Researcher: What is the target?

Modeller: A Chloroflexota bacterium protein containing an antitoxin Xre/MbcA/ParS-like toxin-binding domain. The site spans helices and neighbouring loops. Structures and binding effects here are all computed, so they may be mistaken.

Researcher: The target sequence is MTTVMAVAPIDIREARHILGFTQIQLGAAFGGIRPETISRWERASSRYQLKVRPLHAEIMRQLTQATDLLQELYPDKADRTQFLNTPQRELGNRTPIETILQDPPYGLRDVVHLLGRMAEGIPT

The starting design, an 81-residue minibinder, is MSEELRRRIEEARRELERLAEEVKRQRAEQYHVLILEHIESQLEDIESMVRDGEPEEEIDEDLEPVEAALEGLERALRRAA

Here is the predicted structure of the unmutated complex.
């Protein structure tokens, strides 16, 4: 089966820095991408049409959603760092960072959904 | 190639095929389909490495994330059922 390639939809370096991830951590969030590949994607992204596998393109869309929501909810970087490192009941008492890194590629989507609910103004 | 590594690759192929049928039976959401297709591509690459006589260490390294991804997909499909 021939794998269809998709255009990478984000500035990957910016997203990584908003999350406070190393390249190694971001690779883990993608399900085992080497940091050298993340580095290559970062040099090529945002300014060029980088082609990636469809799953990776979807994960990149989720990264954009997460980072946009995170900045909306927590404009201060220190508050974002605190949130990302605080256990959340809705994530089974794992932190958002733990969730993203321990269950790729589902964990990031769970965090996006949590952030989306928080942005709707519904406390929990 | 070690007999253990050969068995792991064969087991991954069987599990992938089982999960492919489950994805169809459930009419699973597109995200599960994308993950299934990605795993299939990874496993095809591994099977090609075996045919090409690539080092066992490289095959083993590439197989570990495939096995983890199969476990994750299985859990997600069970929750969706």
């Amino acid at each position: 089966m021939t794998t269809v390639m998709a255009v990478a939809p984000i500035d990957i370096r910016e997203a990584r820095h908003i999350l406070g991830f190393t390249q190694i951590q971001l690779g883990a969030a993608f399900g085992g991408i080497r940091p050298e590949t993340i580095s290559r994607w970062e040099r090529a992204s945002s300014r060029y049409q980088l082609k990636v596998r469809p799953l990776h393109a979807e994960i990149m869309r989720q990264l954009t959603q997460a980072t946009d929501l995170l900045q909306e909810l927590y404009p201060d970087k220190a508050d974002r760092t605190q949130f990302l490192n605080t256990p959340q009941r809705e994530l089974g008492n794992r932190t958002p960072i733990e969730t993203i890194l321990q269950d790729p590629p589902y964990g990031l989507r769970d965090v996006v959904h949590l952030l989306g609910r928080m942005a709707e103004g519904i406390p929990t | 190639m070690s007999e253990e590594l050969r068995r792991r690759i064969e087991e991954a192929r069987r599990e992938l095929e089982r999960l492919a049928e489950e994805v169809k039976r459930q009419r699973a959401e597109q995200y599960h389909v994308l993950i299934l297709e990605h795993i299939e591509s990874q496993l095809e690459d591994i099977e090609s490495m075996v045919r090409d006589g690539e080092p066992e260490e490289e095959i083993d390294e590439d197989l570990e994330p495939v096995e983890a991804a199969l476990e994750g997909l299985e859990r997600a499909l069970r929750r969706a059922a």

How do they meet?

Modeller: On the binder's second helix, Tyr31, His32, Leu34 and Ile35 cover a patch including target Leu55, Glu58, Pro105 and Tyr106, while His38 and Ser41 reach target Arg53. Binder Glu29, Glu61 and Arg75 form salt bridges with target Arg109, Arg34 and Asp103 respectively. This design is the first template; any mutant predicted to bind better takes its place.

Researcher: True or false: with His38 to Glu, Glu47 to Leu and Ala76 to Glu, the binder no longer binds as well as the template.

Modeller: True, it is predicted to bind less well. Glu38 gains a salt bridge to target Arg53 but gives up histidine's packing against that residue and His56. Glu76 puts a charge against target Tyr106, and position 47 makes no lasting contact either way. The new bridge apparently cannot offset the costs.

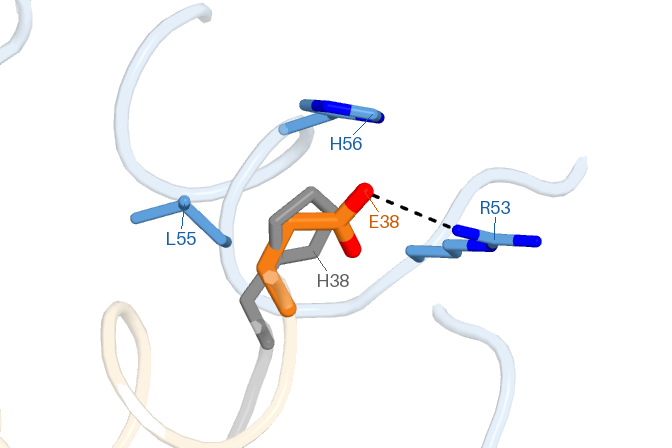
His38 to Glu beside target Arg53, Leu55 and His56, with the old side chain gray, the new orange and target residues blue. Each close-up shows one of several predicted models, with close polar atoms joined by dashes; the description keeps to bonds found in a majority of the models.

Researcher: Do Glu29 to Asn and Leu34 to Glu favour or disfavour binding?

Modeller: They strongly disfavour it in the prediction, leaving no reliable binding arrangement. Neutral asparagine cannot keep the salt bridge to target Arg109, and Glu34 would put an acid where leucine rested against target Glu58. Either could be responsible.

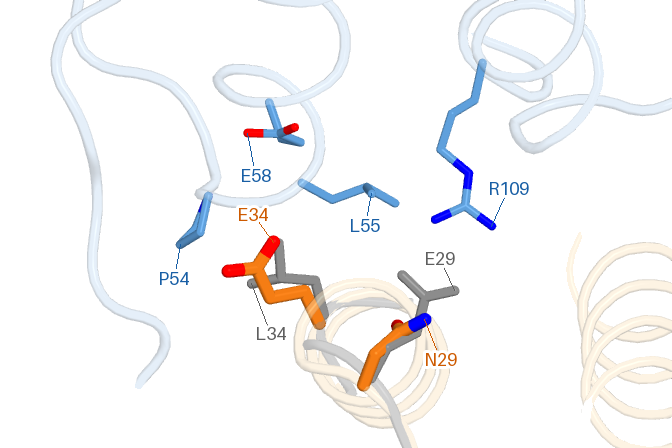
Leu34 to Glu and Glu29 to Asn, overlaid on the earlier pose near target Leu55, Glu58 and Arg109.

Researcher: How does the mutant with Glu29 to Asn, Glu37 to Tyr and Arg79 to Lys stack up?

Modeller: Far behind in predicted binding, again with an uncertain placement. Binder Glu37 has no persistent contact and Arg79 only grazes target Asp103, so suspicion falls on the lost charge at 29, shared with the previous mutant.

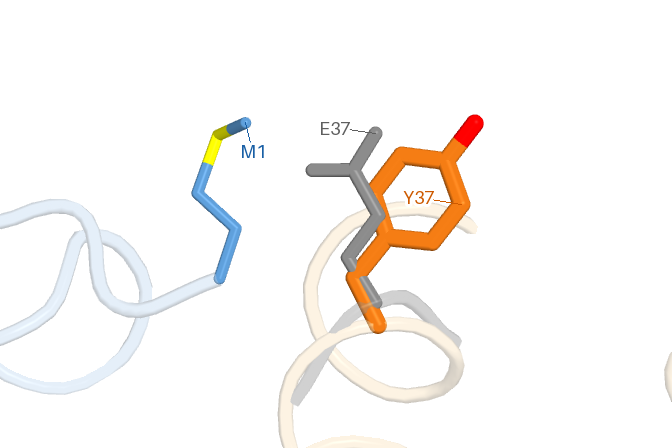
Glu37 to Tyr, shown with target Met1.

Researcher: What consequence do Ile35 to Phe and Gly72 to Asn have?

Modeller: Predicted binding becomes stronger, and this is the new template. Phe35 covers the same target residues as isoleucine: Leu55, Pro105 and Tyr106. On the third helix, glycine only brushed target Tyr106, whereas Asn72 hydrogen-bonds to the backbone of target Pro104. That bond is a plausible source of the gain, though the changes come together.

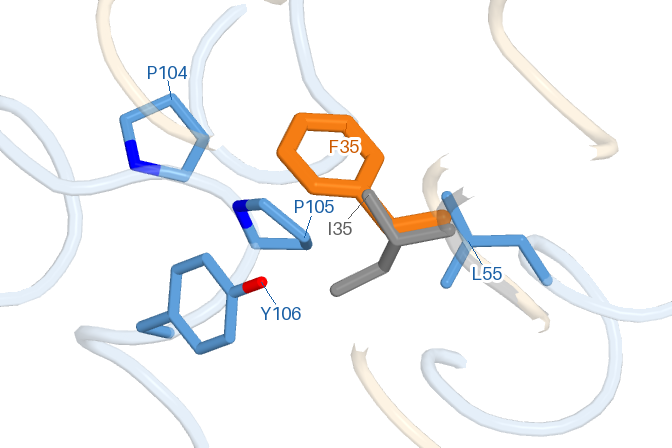
Ile35 to Phe against target Leu55, Pro104, Pro105 and Tyr106.

Researcher: Describe how the mutant with Glu15 to Arg and Ala68 to Leu binds.

Modeller: More weakly than the template, by prediction. Neither position, on the first and third helices respectively, holds a contact with the target before or after, so the interface offers no explanation.

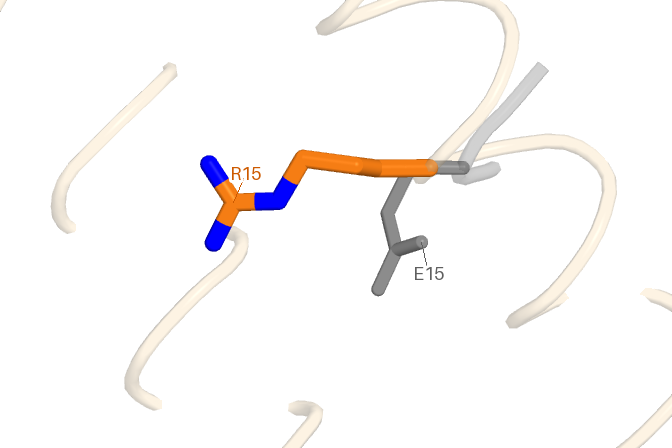
Glu15 to Arg, with no target residue near enough to draw.

Researcher: True or false: Ala68 to Leu with Ala69 to Val leaves binding below the template's.

Modeller: True, far below in the prediction. Val69 newly touches target Gly31, and binder Asn72 meets target Asp103, while Leu68 finds no partner. But target Arg53 loses both its packing with binder His38 and its salt bridge with binder Asp45. The branched valine may nudge the binder out of position.

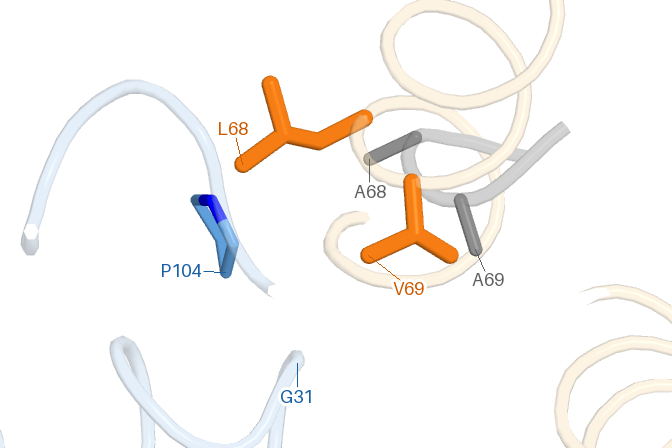
Ala69 to Val and Ala68 to Leu near target Gly31 and Pro104.

Researcher: Comment on whether His32 to Ile, His38 to Thr and Arg75 to Ala favour binding.

Modeller: They are predicted to disfavour it heavily, and no dependable pose emerges. Isoleucine cannot make His32's hydrogen bond to target Tyr106, and threonine is probably too short to span target Arg53, Leu55 and His56. Arg75 hardly touches target Asp103 in this template, making the histidines likelier losses.

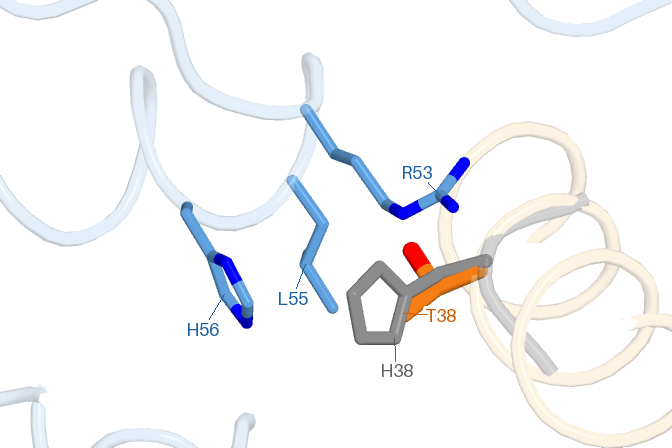
His38 to Thr, overlaid on the earlier pose beside target Arg53, Leu55 and His56.

Researcher: Where do Tyr31 to Phe, Glu61 to Asp and Asn72 to Gln leave the binder?

Modeller: Behind the template in computed binding. Phe31 keeps much of the ring's packing but, lacking the hydroxyl, loses hydrogen bonds to target Gln62 and the Pro105 backbone. The shorter Asp61 drops the salt bridge to target Arg34, and Gln72 bonds to the backbone of target Asp103 instead of Pro104. Binder Asp45 also loses target Arg53, so the cost cannot be apportioned.

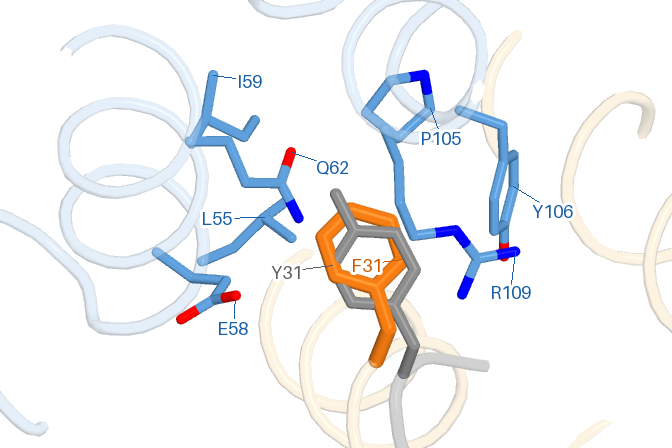
Tyr31 to Phe among target Leu55, Glu58, Ile59, Gln62, Pro105, Tyr106 and Arg109.

Researcher: What follows from Glu29 to Asp and Arg75 to Trp?

Modeller: Binding is expected to weaken. Asp29 still pairs with target Arg109, though its shorter reach may suit the bridge less. Trp75 gives up a marginal contact with target Asp103 and finds nothing to replace it.

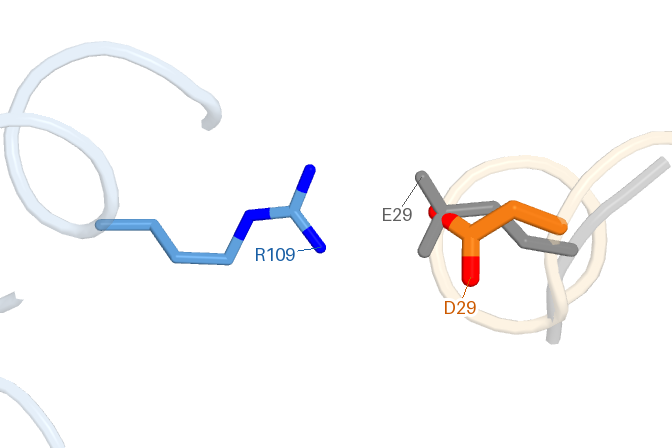
Glu29 to Asp beside target Arg109.

Researcher: Describe binding with Phe35 to Leu and Asp62 to Tyr.

Modeller: It is modelled as much weaker. Leu35 keeps target Pro105 and Tyr106 but loses Leu55, and binder Leu34 slips off target Pro54. Tyr62 only skims target Arg34, where aspartate made a salt bridge. Both hydrophobic packing and charge pairing suffer.

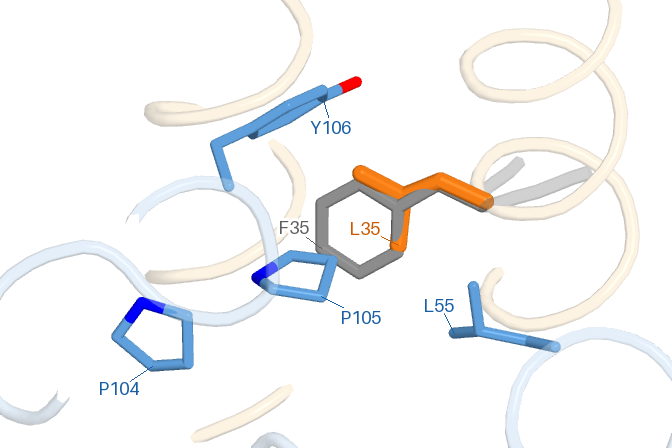
Phe35 to Leu near target Leu55, Pro104, Pro105 and Tyr106.

Researcher: True or false: Glu29 to Asp with Ala76 to Glu binds less well than the template.

Modeller: True, according to the prediction. The bridge to target Arg109 and the packing on target Tyr106 both persist, so the contacts reveal little. Each change has appeared in another weaker mutant, hinting that the longer acid suits 29 and an uncharged residue suits 76.

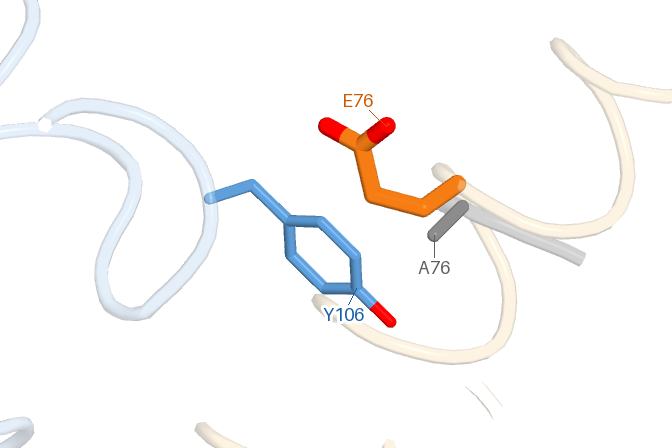
Ala76 to Glu against target Tyr106.

Researcher: Are His32 to Leu and Leu73 to Asp favourable or unfavourable?

Modeller: Very unfavourable in the model, which finds no trustworthy pose. Leucine cannot reproduce His32's hydrogen bond to target Tyr106. Leu73 only grazes that ring, but a charge there could also disturb packing between the binder's helices.

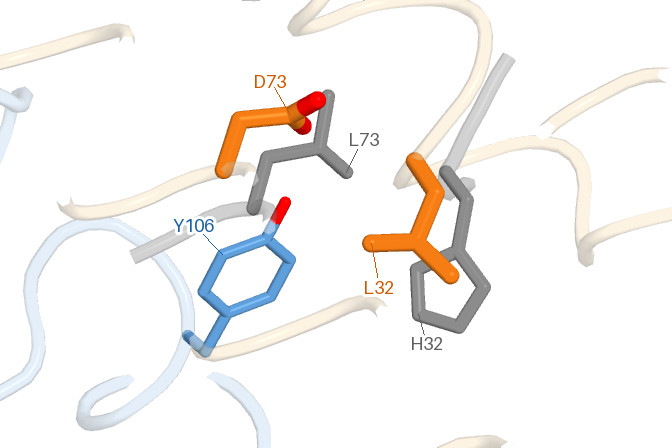
His32 to Leu and Leu73 to Asp, overlaid on the earlier pose around target Tyr106.

Researcher: How do Asp62 to Ser, Leu73 to Ile and Ala76 to Met compare with the template?

Modeller: Their predicted binding trails far behind. Met76 adds target Asp103 to its contact with Tyr106, and Ile73 stays as peripheral as leucine. Ser62 loses the salt bridge to target Arg34, which again points toward the binder needing that acid.

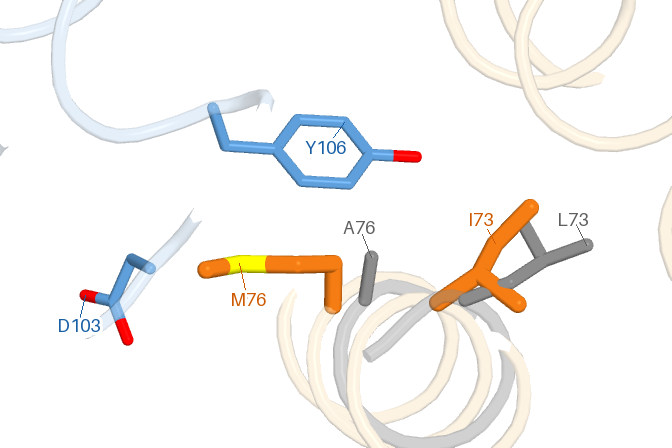
Ala76 to Met and Leu73 to Ile near target Asp103 and Tyr106.

Researcher: What is the consequence of Phe35 to Val, Gln42 to Asn and Asp52 to Glu?

Modeller: Predicted binding strengthens, and all three enter the template. The smaller Val35 still reaches target Leu55, Pro105 and Tyr106. Asn42 hydrogen-bonds to target Arg53, which glutamine did not, and binder His38 adds hydrogen bonds to the same residue. Position 52 stays out of contact. Binder Tyr31 and Leu34 shed some packing, so the richer network around the arginine may be what pays.

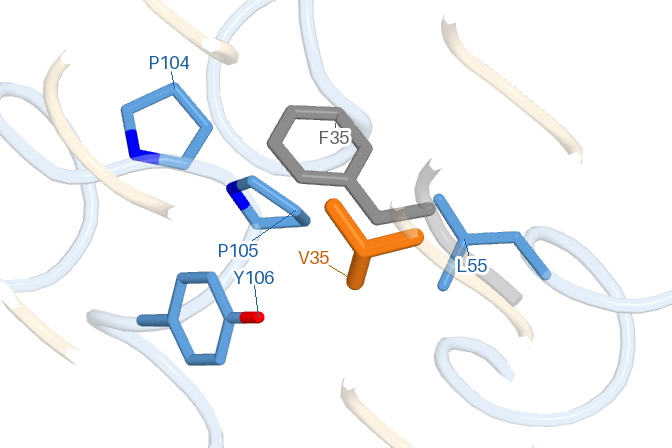
Phe35 to Val beside target Leu55, Pro104, Pro105 and Tyr106.

Researcher: Describe how the binder does with Glu61 to Tyr and Ala68 to Leu.

Modeller: It is predicted to bind more tightly and becomes the template. Glu61 had come to only brush target Arg34; Tyr61 packs against it, as aromatic rings often do with arginine, and binder Glu58 gains a salt bridge there. Leu68 now rests on target Pro104, a nonpolar partner it missed in two weaker mutants, so its value may depend on context.

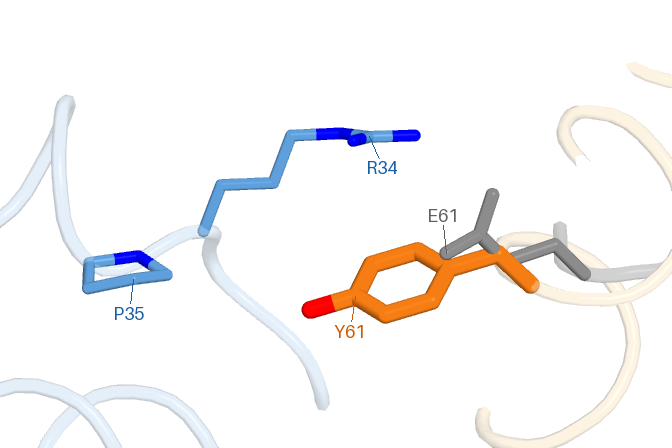
Glu61 to Tyr beside target Arg34 and Pro35.

Researcher: True or false: Ala69 to Thr and Leu73 to Gln reduce binding.

Modeller: False; predicted binding is about equal, and the template stays. Thr69 firms up alanine's faint contact with target Pro105. Gln73 keeps leucine's packing on target Tyr106 and adds a hydrogen bond, while binder Asn72 gains one to the target Gln102 backbone. These bonds may merely repay the cost of taking polar groups out of water.

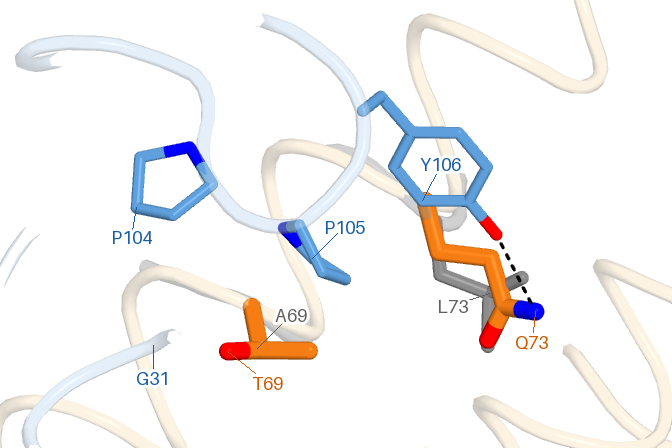
Ala69 to Thr and Leu73 to Gln near target Gly31, Pro104, Pro105 and Tyr106.

Researcher: Do His32 to Trp, Asp62 to Gln and Pro65 to Gln help or hinder?

Modeller: They greatly hinder predicted binding. Trp32 packs on target Tyr106 without histidine's hydrogen bond, and the glutamine at 62 loses target Arg34. Gln65 touches target Gly32 as proline did. Binder Tyr61 gains a hydrogen bond to that glycine's backbone, but binder Leu68 and Leu73 lose their target packing. Bulk seems a poor substitute for specific polar contacts here.

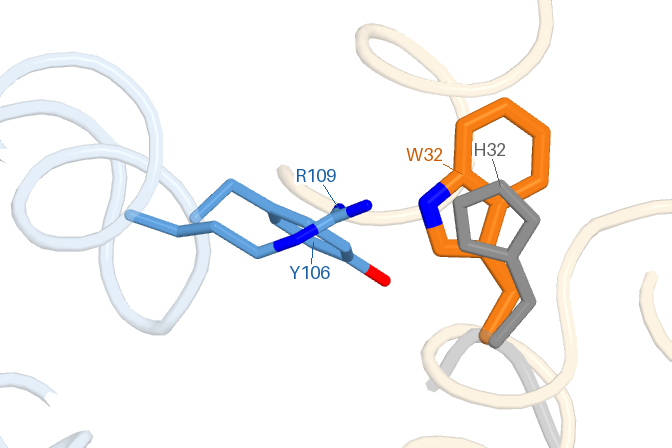
His32 to Trp beside target Tyr106 and Arg109.

Researcher: How does the mutant with Leu34 to Ile, Ala69 to Val and Asn72 to Tyr measure up?

Modeller: Far behind in the prediction, and it docks differently. Ile34 meets target Glu98, while Val69 and Tyr72 move to the region around target Asn85. The asparagine's bond to the target Pro104 backbone is gone. Perhaps the larger side chains at 69 and 72 no longer fit beside that loop.

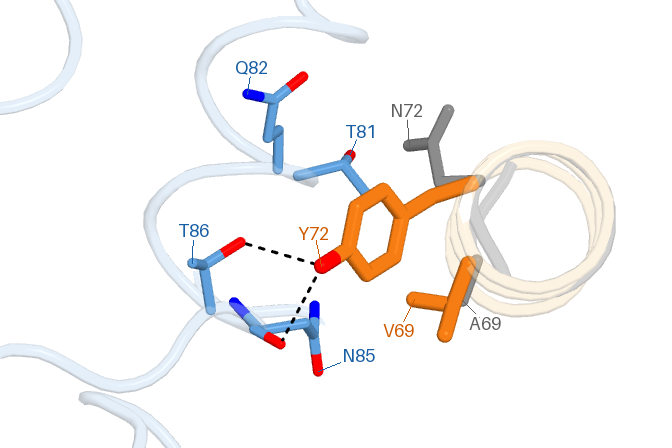
Asn72 to Tyr and Ala69 to Val near target Thr81, Gln82, Asn85 and Thr86, with the old binder overlaid on the new pose.

Researcher: What effect do Val35 to Ile and Asn72 to Gln have?

Modeller: Modelled binding becomes weaker. Ile35 keeps valine's partners, but Gln72 trades the backbone bond to target Pro104 for packing on Tyr106. Binder Leu73 loses that tyrosine, and binder Arg79 loses its salt bridge to target Asp110. One extra methylene may put the amide out of register.

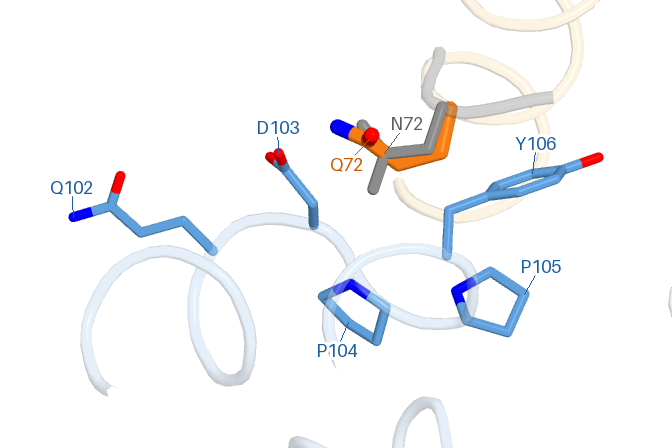
Asn72 to Gln beside target Gln102, Asp103, Pro104, Pro105 and Tyr106.

Researcher: Which design is best overall?

Modeller: The template carrying Val35, Asn42, Glu52, Tyr61, Leu68 and Asn72. It is predicted to bind far better than the start, with a confidently modelled interface.

Its sequence is MSEELRRRIEEARRELERLAEEVKRQRAEQYHVLVLEHIESNLEDIESMVREGEPEEEIDYDLEPVELALENLERALRRAA

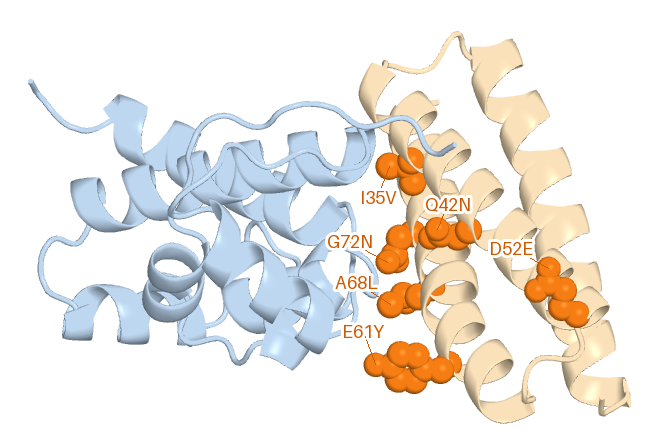
The final complex, with the target pale blue, the binder pale orange and side chains differing from the start as orange spheres.

Researcher: What does this target want from a binder?

Modeller: The predictions favour a hydrophobic centre edged with precise polar contacts, though every mutant combines changes, so individual roles are inferred. Over target Leu55, Pro105 and Tyr106, the binder does best with a nonpolar residue such as valine at 35, flanked by Tyr31 and His32, which both pack and hydrogen-bond. Target Arg53 suits binder His38, Ser41 and Asn42. Target Arg34 suits acids at binder 58 and 62 with a ring at 61, and target Arg109 suits binder Glu29. At target Pro104, binder Asn72 bonds to the backbone and Leu68 covers the ring.

The predictions argue against removing the acids at binder 29 or 62, replacing either interface histidine, lengthening Asn72, placing valine at 69, or putting acids at 34, 73 or 76.